# Substitutions in a minibinder against coproporphyrinogen III oxidase

The target is coproporphyrinogen III oxidase from Enterococcus moraviensis.

Target sequence: MNQLFPLEKNNEMKGIYLALEHEFALFKSEKEIVFNKESRKSMIRIDDYFIIYTMDTLMWIPSYWENLEQKKMGINYYGTTLFNEEGTKKLLQLIVSWQQVFNNSPEKFDLSTEFIAEDGVFYKEKVEKKVLLSKLNNLENLCREALEQEMLLVHFGV

Starting binder sequence: SVEAVVRDMRKIMRGNNIEKARELLQQIKDGKFPLTDEQRENLIRQLTRFIEEMEALLAAEAAQ

A model of the two together, with the target as the first chain:
């Protein structure tokens, strides 16, 4: 029926798993926050599995949800998160720490992420070390730029 | 709920099921789920990107 892409046969052989992504960008102010096709071209993308895997640590970071009136902690998973100077500094430290953790990994490994209640097991996300570290490096650089340029760091969720 | 939709999206994406992705995308556009405008826009974006990338991969394979 729906066999245009050989789902059952070639998933792992082709090594291509497109998944949910979180996007991060810098804006000079809340009024300038925009999420469209053009602004997405310059955004940094972080895979959803990383956000899920590290969620408890992300909840330590002070943030604002949707606008600068709603001070919260952590990531607004289904919406927009704004980080001011305080939050960006703490996020930067956290991302650098996760880079150090993953520097210890094999070149390819599994992460246990979502618990699949129907099967009673954790989903095993297949990770390539170099790809993950490259994306975390991009987020680190974005955090540093936000601090240097005194801009808002904005997260767009899933 | 938005959580339930996202779980379905993960299943669809993990399975590379482009036809199910198209069906879910249309259901979201049709307002079948109680989503906020921001949530709807975000999920449409994610599914559209997935479908476009899958279509590109299928086209590249056909060109071999």

Nothing was measured experimentally; all structures and effects on binding are computed predictions.

## E38S/E41Q

Both substitutions lie in binder helix 3. E38 hydrogen-bonds to target T80 but sits near the similarly charged target E66, while E41 has no stable contact.

The pair is predicted to boost binding and becomes the running best. S38 hydrogen-bonds to target E66, and Q41 rests against target F35. Relief of charge repulsion is a plausible reason, although neither substitution is tested alone.

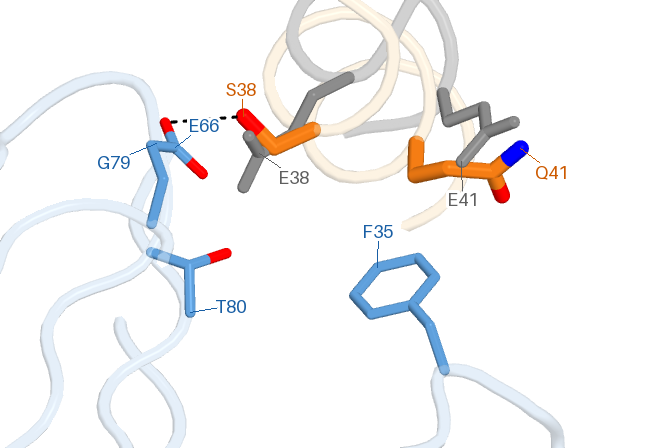
E38S/E41Q near target F35, E66 and T80, with old side chains gray, new ones orange and target residues blue. These views use one predicted model apiece and draw its polar contacts as dashes; the text follows the consensus of the predictions, so the two can differ.

## V2T/L58V

Binder V2, in helix 1, touches target Y78, and L58, late in helix 3, touches target L7.

The design is predicted to bind about as well as the running best and is not kept. Both contacts persist, suggesting that these positions accept modest changes in polarity or size.

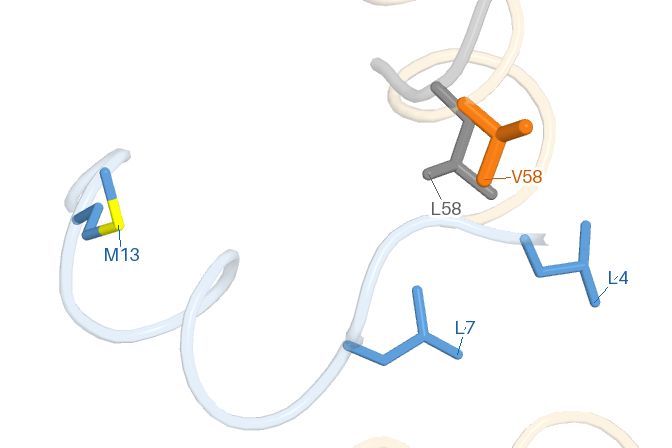
L58V beside target L4, L7 and M13.

## N42Y

Binder N42, in helix 3, hydrogen-bonds to the backbone of target Y78 and G79 and lies against G157 and V158.

Tyrosine is predicted to be severely damaging and is discarded. It reaches target F35, but the backbone hydrogen bonds disappear, as does the bond from binder S38 to target E66. The large ring probably cannot replace a compact amide here.

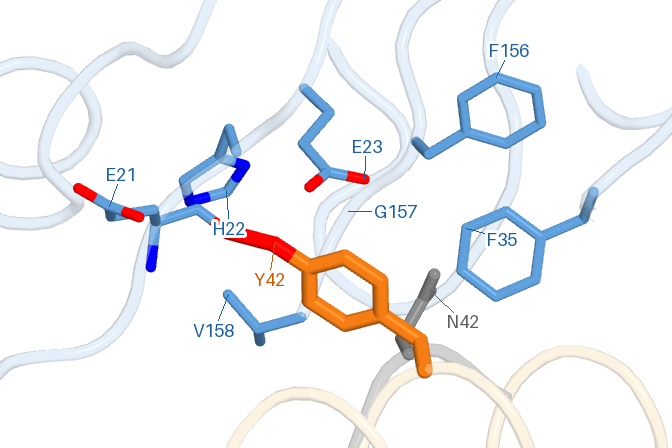
N42Y with target F35, G157 and V158.

## E19D/L43R

Binder E19, in helix 2, has no consistent target contact, and L43, in helix 3, only grazes target V158.

This design is a far poorer predicted binder and is dropped. D19 stays off the target, while R43 forms salt bridges with target D48 and E114 and a hydrogen bond to Y77. The binder shifts, losing packing on target L20, F35 and Y78. Arginine may reach its partners at the expense of the overall fit.

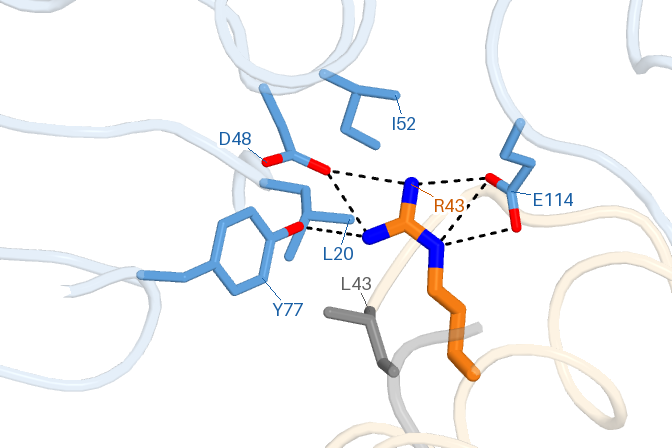
L43R near target D48, Y77 and E114, with the old binder overlaid on the new pose.

## E19D/R49K

E19D now accompanies a substitution in helix 3, where binder R49 forms a salt bridge with target E21 and hydrogen-bonds to the A19 backbone.

Predicted binding is essentially unchanged, and the running best stands. K49 loses the backbone bond and sits near target R45, but keeps the salt bridge, so positive charge may suffice. The result also points to L43R as the likelier problem in the previous design.

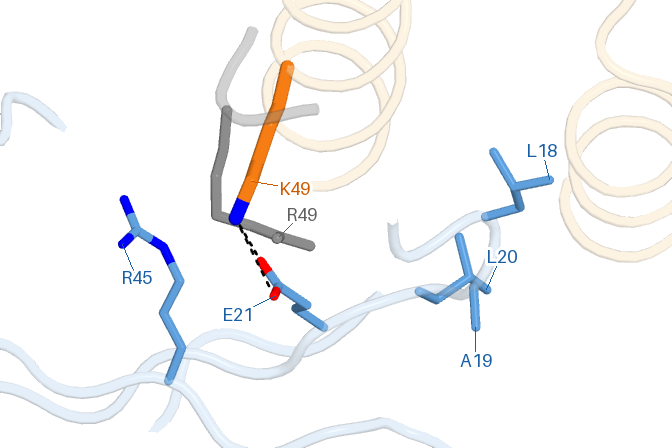
R49K with target A19, E21 and R45.

## E53L

Binder E53, in helix 3, lies against target L18.

Leucine is predicted to be tolerated, without a gain, and is not adopted. It touches the same residue, so the nonpolar stem of glutamate may already supply the useful contact.

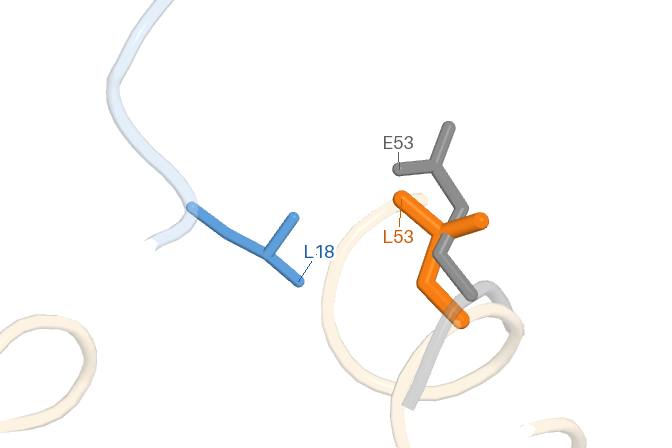
E53L beside target L18.

## R10M

In helix 1, binder R10 touches target L20, forms a salt bridge with D48 and hydrogen-bonds to Y77.

The substitution is computed to be neutral and is set aside. M10 keeps only the L20 contact, while binder M13 gains one with target L18. The polar interactions of arginine appear dispensable, perhaps because they barely repay the cost of shedding water.

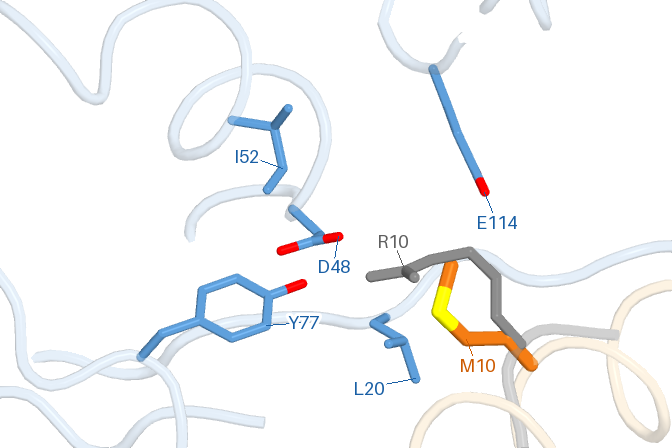
R10M with target L20, D48 and Y77.

## Q41L/R49I

Binder Q41 rests on target F35, and R49 engages target A19 and E21.

Together the substitutions are predicted to diminish binding, and neither is retained. The binder moves, L41 has no lasting contact, and I49 touches target R40 instead. Losing the E21 salt bridge, which lysine preserved, is a likely cause, though Q41L may contribute.

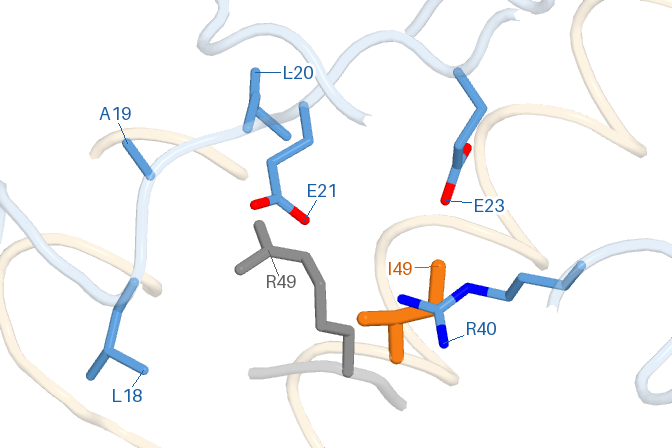
R49I with target A19, E21 and R40.

## N16D

Binder N16, in the loop after helix 1, touches target E8.

The design is predicted to bind no better or worse, leaving the running best in place. D16 loses the contact, possibly through charge repulsion, and binder L58 leaves target L7. This edge of the interface seems to contribute little.

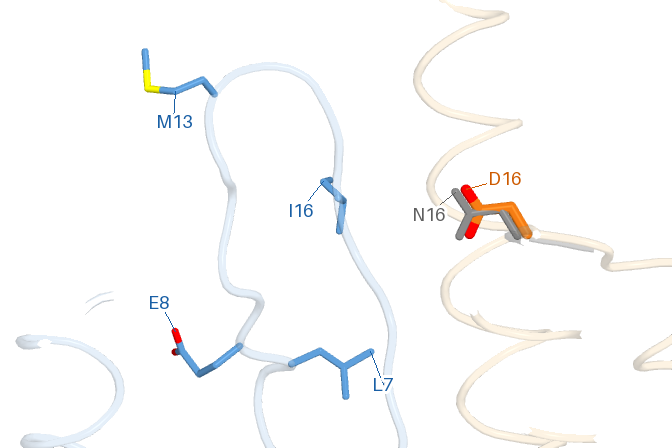
N16D near target L7 and E8.

## Q41E/E61A

Binder Q41 touches target F35, whereas E61, near the end of helix 3, has no regular partner.

The pair is predicted to be tolerated, with no advantage, and is not carried forward. E41 still meets F35, and A61 stays clear of the target. The amide at position 41 therefore seems inessential, hinting that E38S supplies the earlier gain.

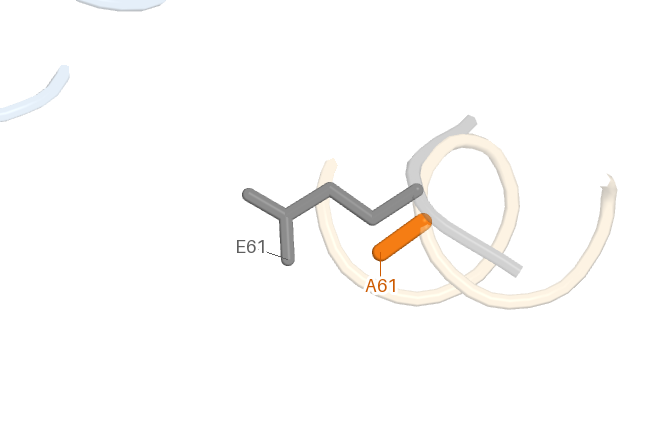
E61A, with the old binder overlaid on the new pose and no target residue close enough to draw.

## R45F

Binder R45, in helix 3, forms a salt bridge with target E23 and hydrogen-bonds to the backbone of F156 and G157.

Phenylalanine is computed to be unfavorable and is rejected. It lies against target E23, F35 and R40, while binder R49 picks up E23 and releases the A19 backbone. Aromatic packing apparently cannot make up for the lost polar interactions.

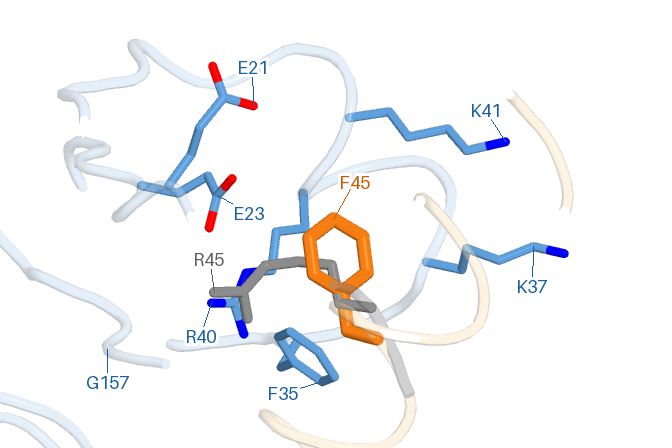
R45F among target E23, F35, R40 and G157.

## E3K/Q39L

Binder E3, in helix 1, and Q39, in helix 3, both touch target Y78.

The design is predicted to bind much worse and goes no further. Both new residues still touch Y78, but the binder shifts. Binder S38 loses target E66, and N42 trades its backbone bond to target Y78 for bonds to G157 and V158. The contacts do not reveal which substitution drives this rearrangement.

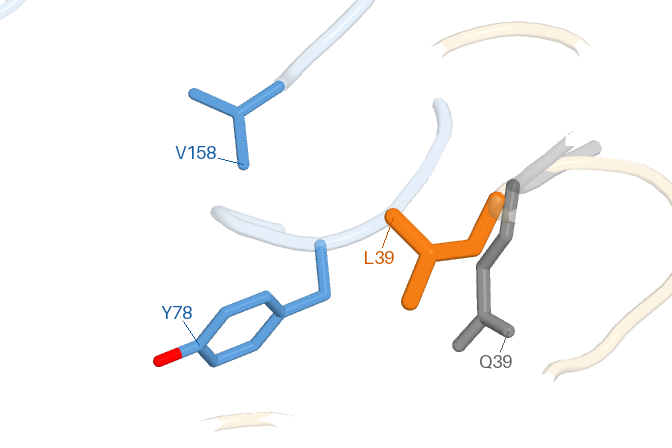
Q39L beside target Y78 and V158.

## V6L/R45K

Binder V6, in helix 1, sits against target Y78 and V158, while R45 links target E23 with the F156 and G157 backbone.

This combination is predicted to be highly damaging and is abandoned. L6 additionally reaches target L20 and Y77, while binder M9 loses L20, which may reflect crowding. K45 keeps the salt bridge but, like phenylalanine, lacks the backbone bonds. Charge alone may be insufficient here, although the two effects cannot be separated.

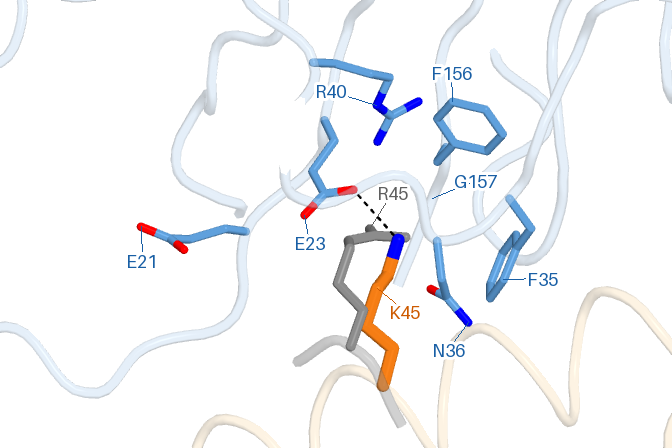
R45K with target E23, F35, F156 and G157.

## R10Q/E61P

Binder R10 contacts target L20, D48 and Y77, and E61 is away from the interface.

Predicted binding stays about level, so the running best is retained. Like methionine, Q10 keeps only the L20 contact, again suggesting that the charge is optional. P61 makes no contact, and proline is probably accepted because little helix follows it, though binder L58 loses target L7.

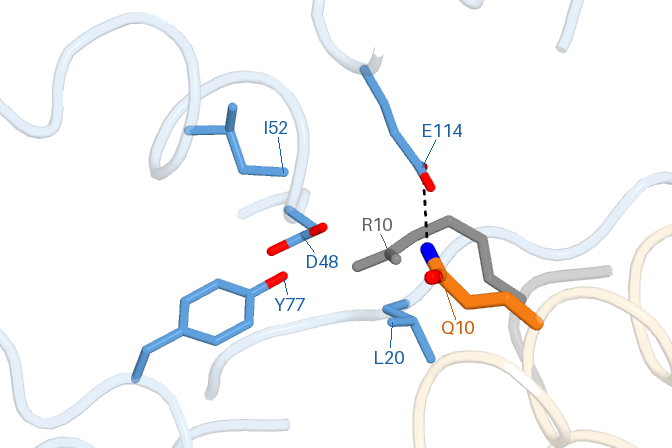
R10Q with target L20, D48 and Y77.

## Q41E/R49D

Binder Q41 lies on target F35, and R49 pairs with target E21 and the A19 backbone.

The result is a poorer predicted binder and is not kept. The pose changes, E41 scarcely reaches F35, and D49 forms a salt bridge with target R40 instead. Because Q41E was tolerated earlier, placing a negative charge near E21 is the more probable cause.

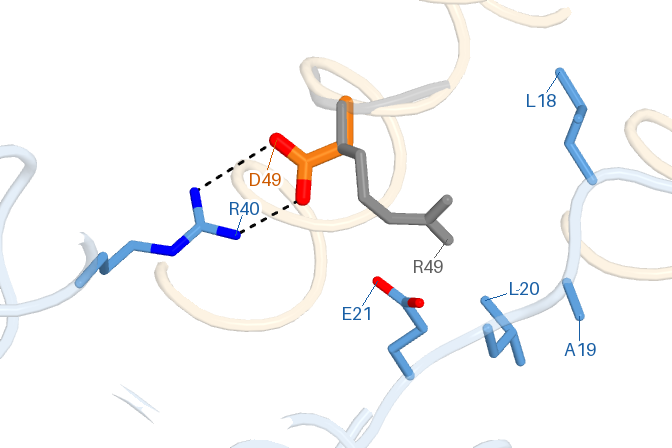
R49D with target A19, E21 and R40.

## M13L/S38N

Binder M13, in helix 1, covers target A19 and L20, and S38 hydrogen-bonds to target E66.

The pair is predicted to bind worse and is discarded. L13 keeps L20 but loses A19, while N38 retains the E66 bond, adds one to target T80 and touches F35. Lost packing at position 13 or extra bulk at 38 could be responsible; the contacts do not settle it.

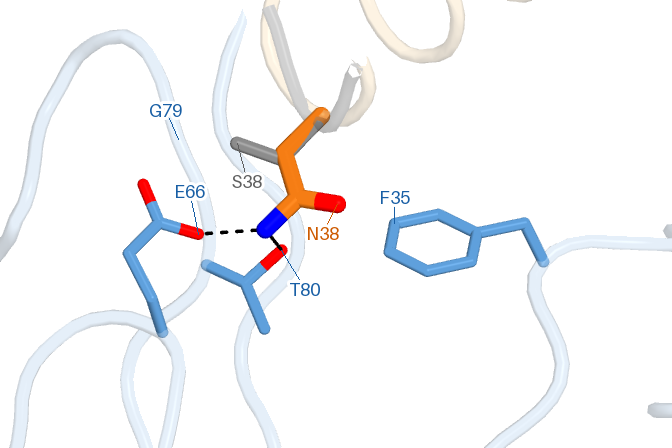
S38N with target F35, E66 and T80.

## Q46N

Binder Q46, in helix 3, touches target L20 and V158 and hydrogen-bonds to the E21 backbone.

Asparagine is predicted to be advantageous, and this design becomes the running best. N46 gives up V158 but keeps L20 and the backbone bond, while binder N42 gains contact with target F156. The shorter amide may let the helix seat more snugly.

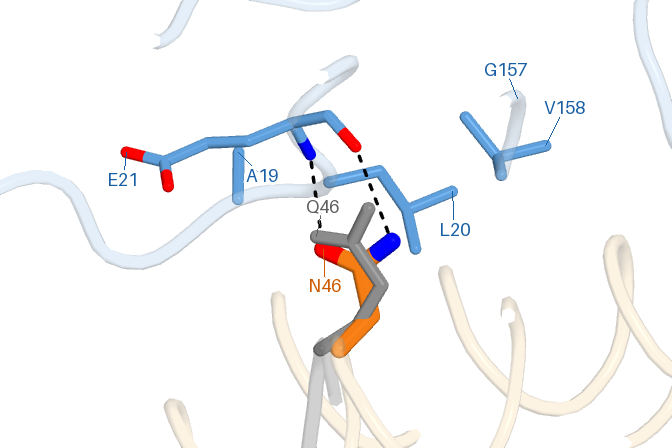
Q46N with target L20, E21 and V158.

## Overall best design and target preferences

The overall best design carries E38S/E41Q/Q46N and is predicted to bind far better than the starting binder, with a confidently modelled interface.

Final binder sequence: SVEAVVRDMRKIMRGNNIEKARELLQQIKDGKFPLTDSQRQNLIRNLTRFIEEMEALLAAEAAQ

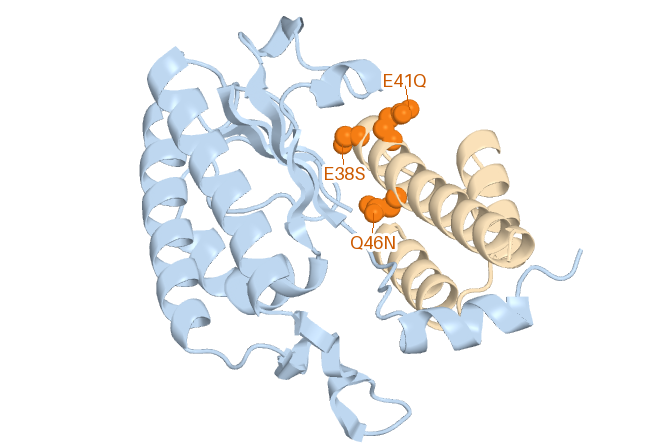
The final complex, with the target pale blue, the binder pale orange and substituted side chains as orange spheres.

The predictions favor a binder whose helix 3 meets exposed target backbone with precisely sized polar side chains. Asparagine suits binder position 42, against target Y78 and G79, and position 46, against E21. Arginine suits position 45, where it reaches both target E23 and the F156 and G157 backbone. Position 49 appears to need arginine or lysine opposite target E21, and position 38 a small, uncharged hydrogen-bond donor beside E66.

In helix 1, the predictions support keeping V6 against target Y78 and M13 against A19 and L20, although neither was varied alone. Binder positions 2, 10, 16, 53, 58 and 61 accept the substitutions tried, as does position 41 with glutamate.

The models disfavor aromatic residues at binder positions 42 and 45. Evidence from paired substitutions also argues against arginine at 43, a nonpolar or acidic residue at 49, and the E3K/Q39L combination. New contacts are not predicted to help when they cost the existing backbone hydrogen bonds or displace the binder.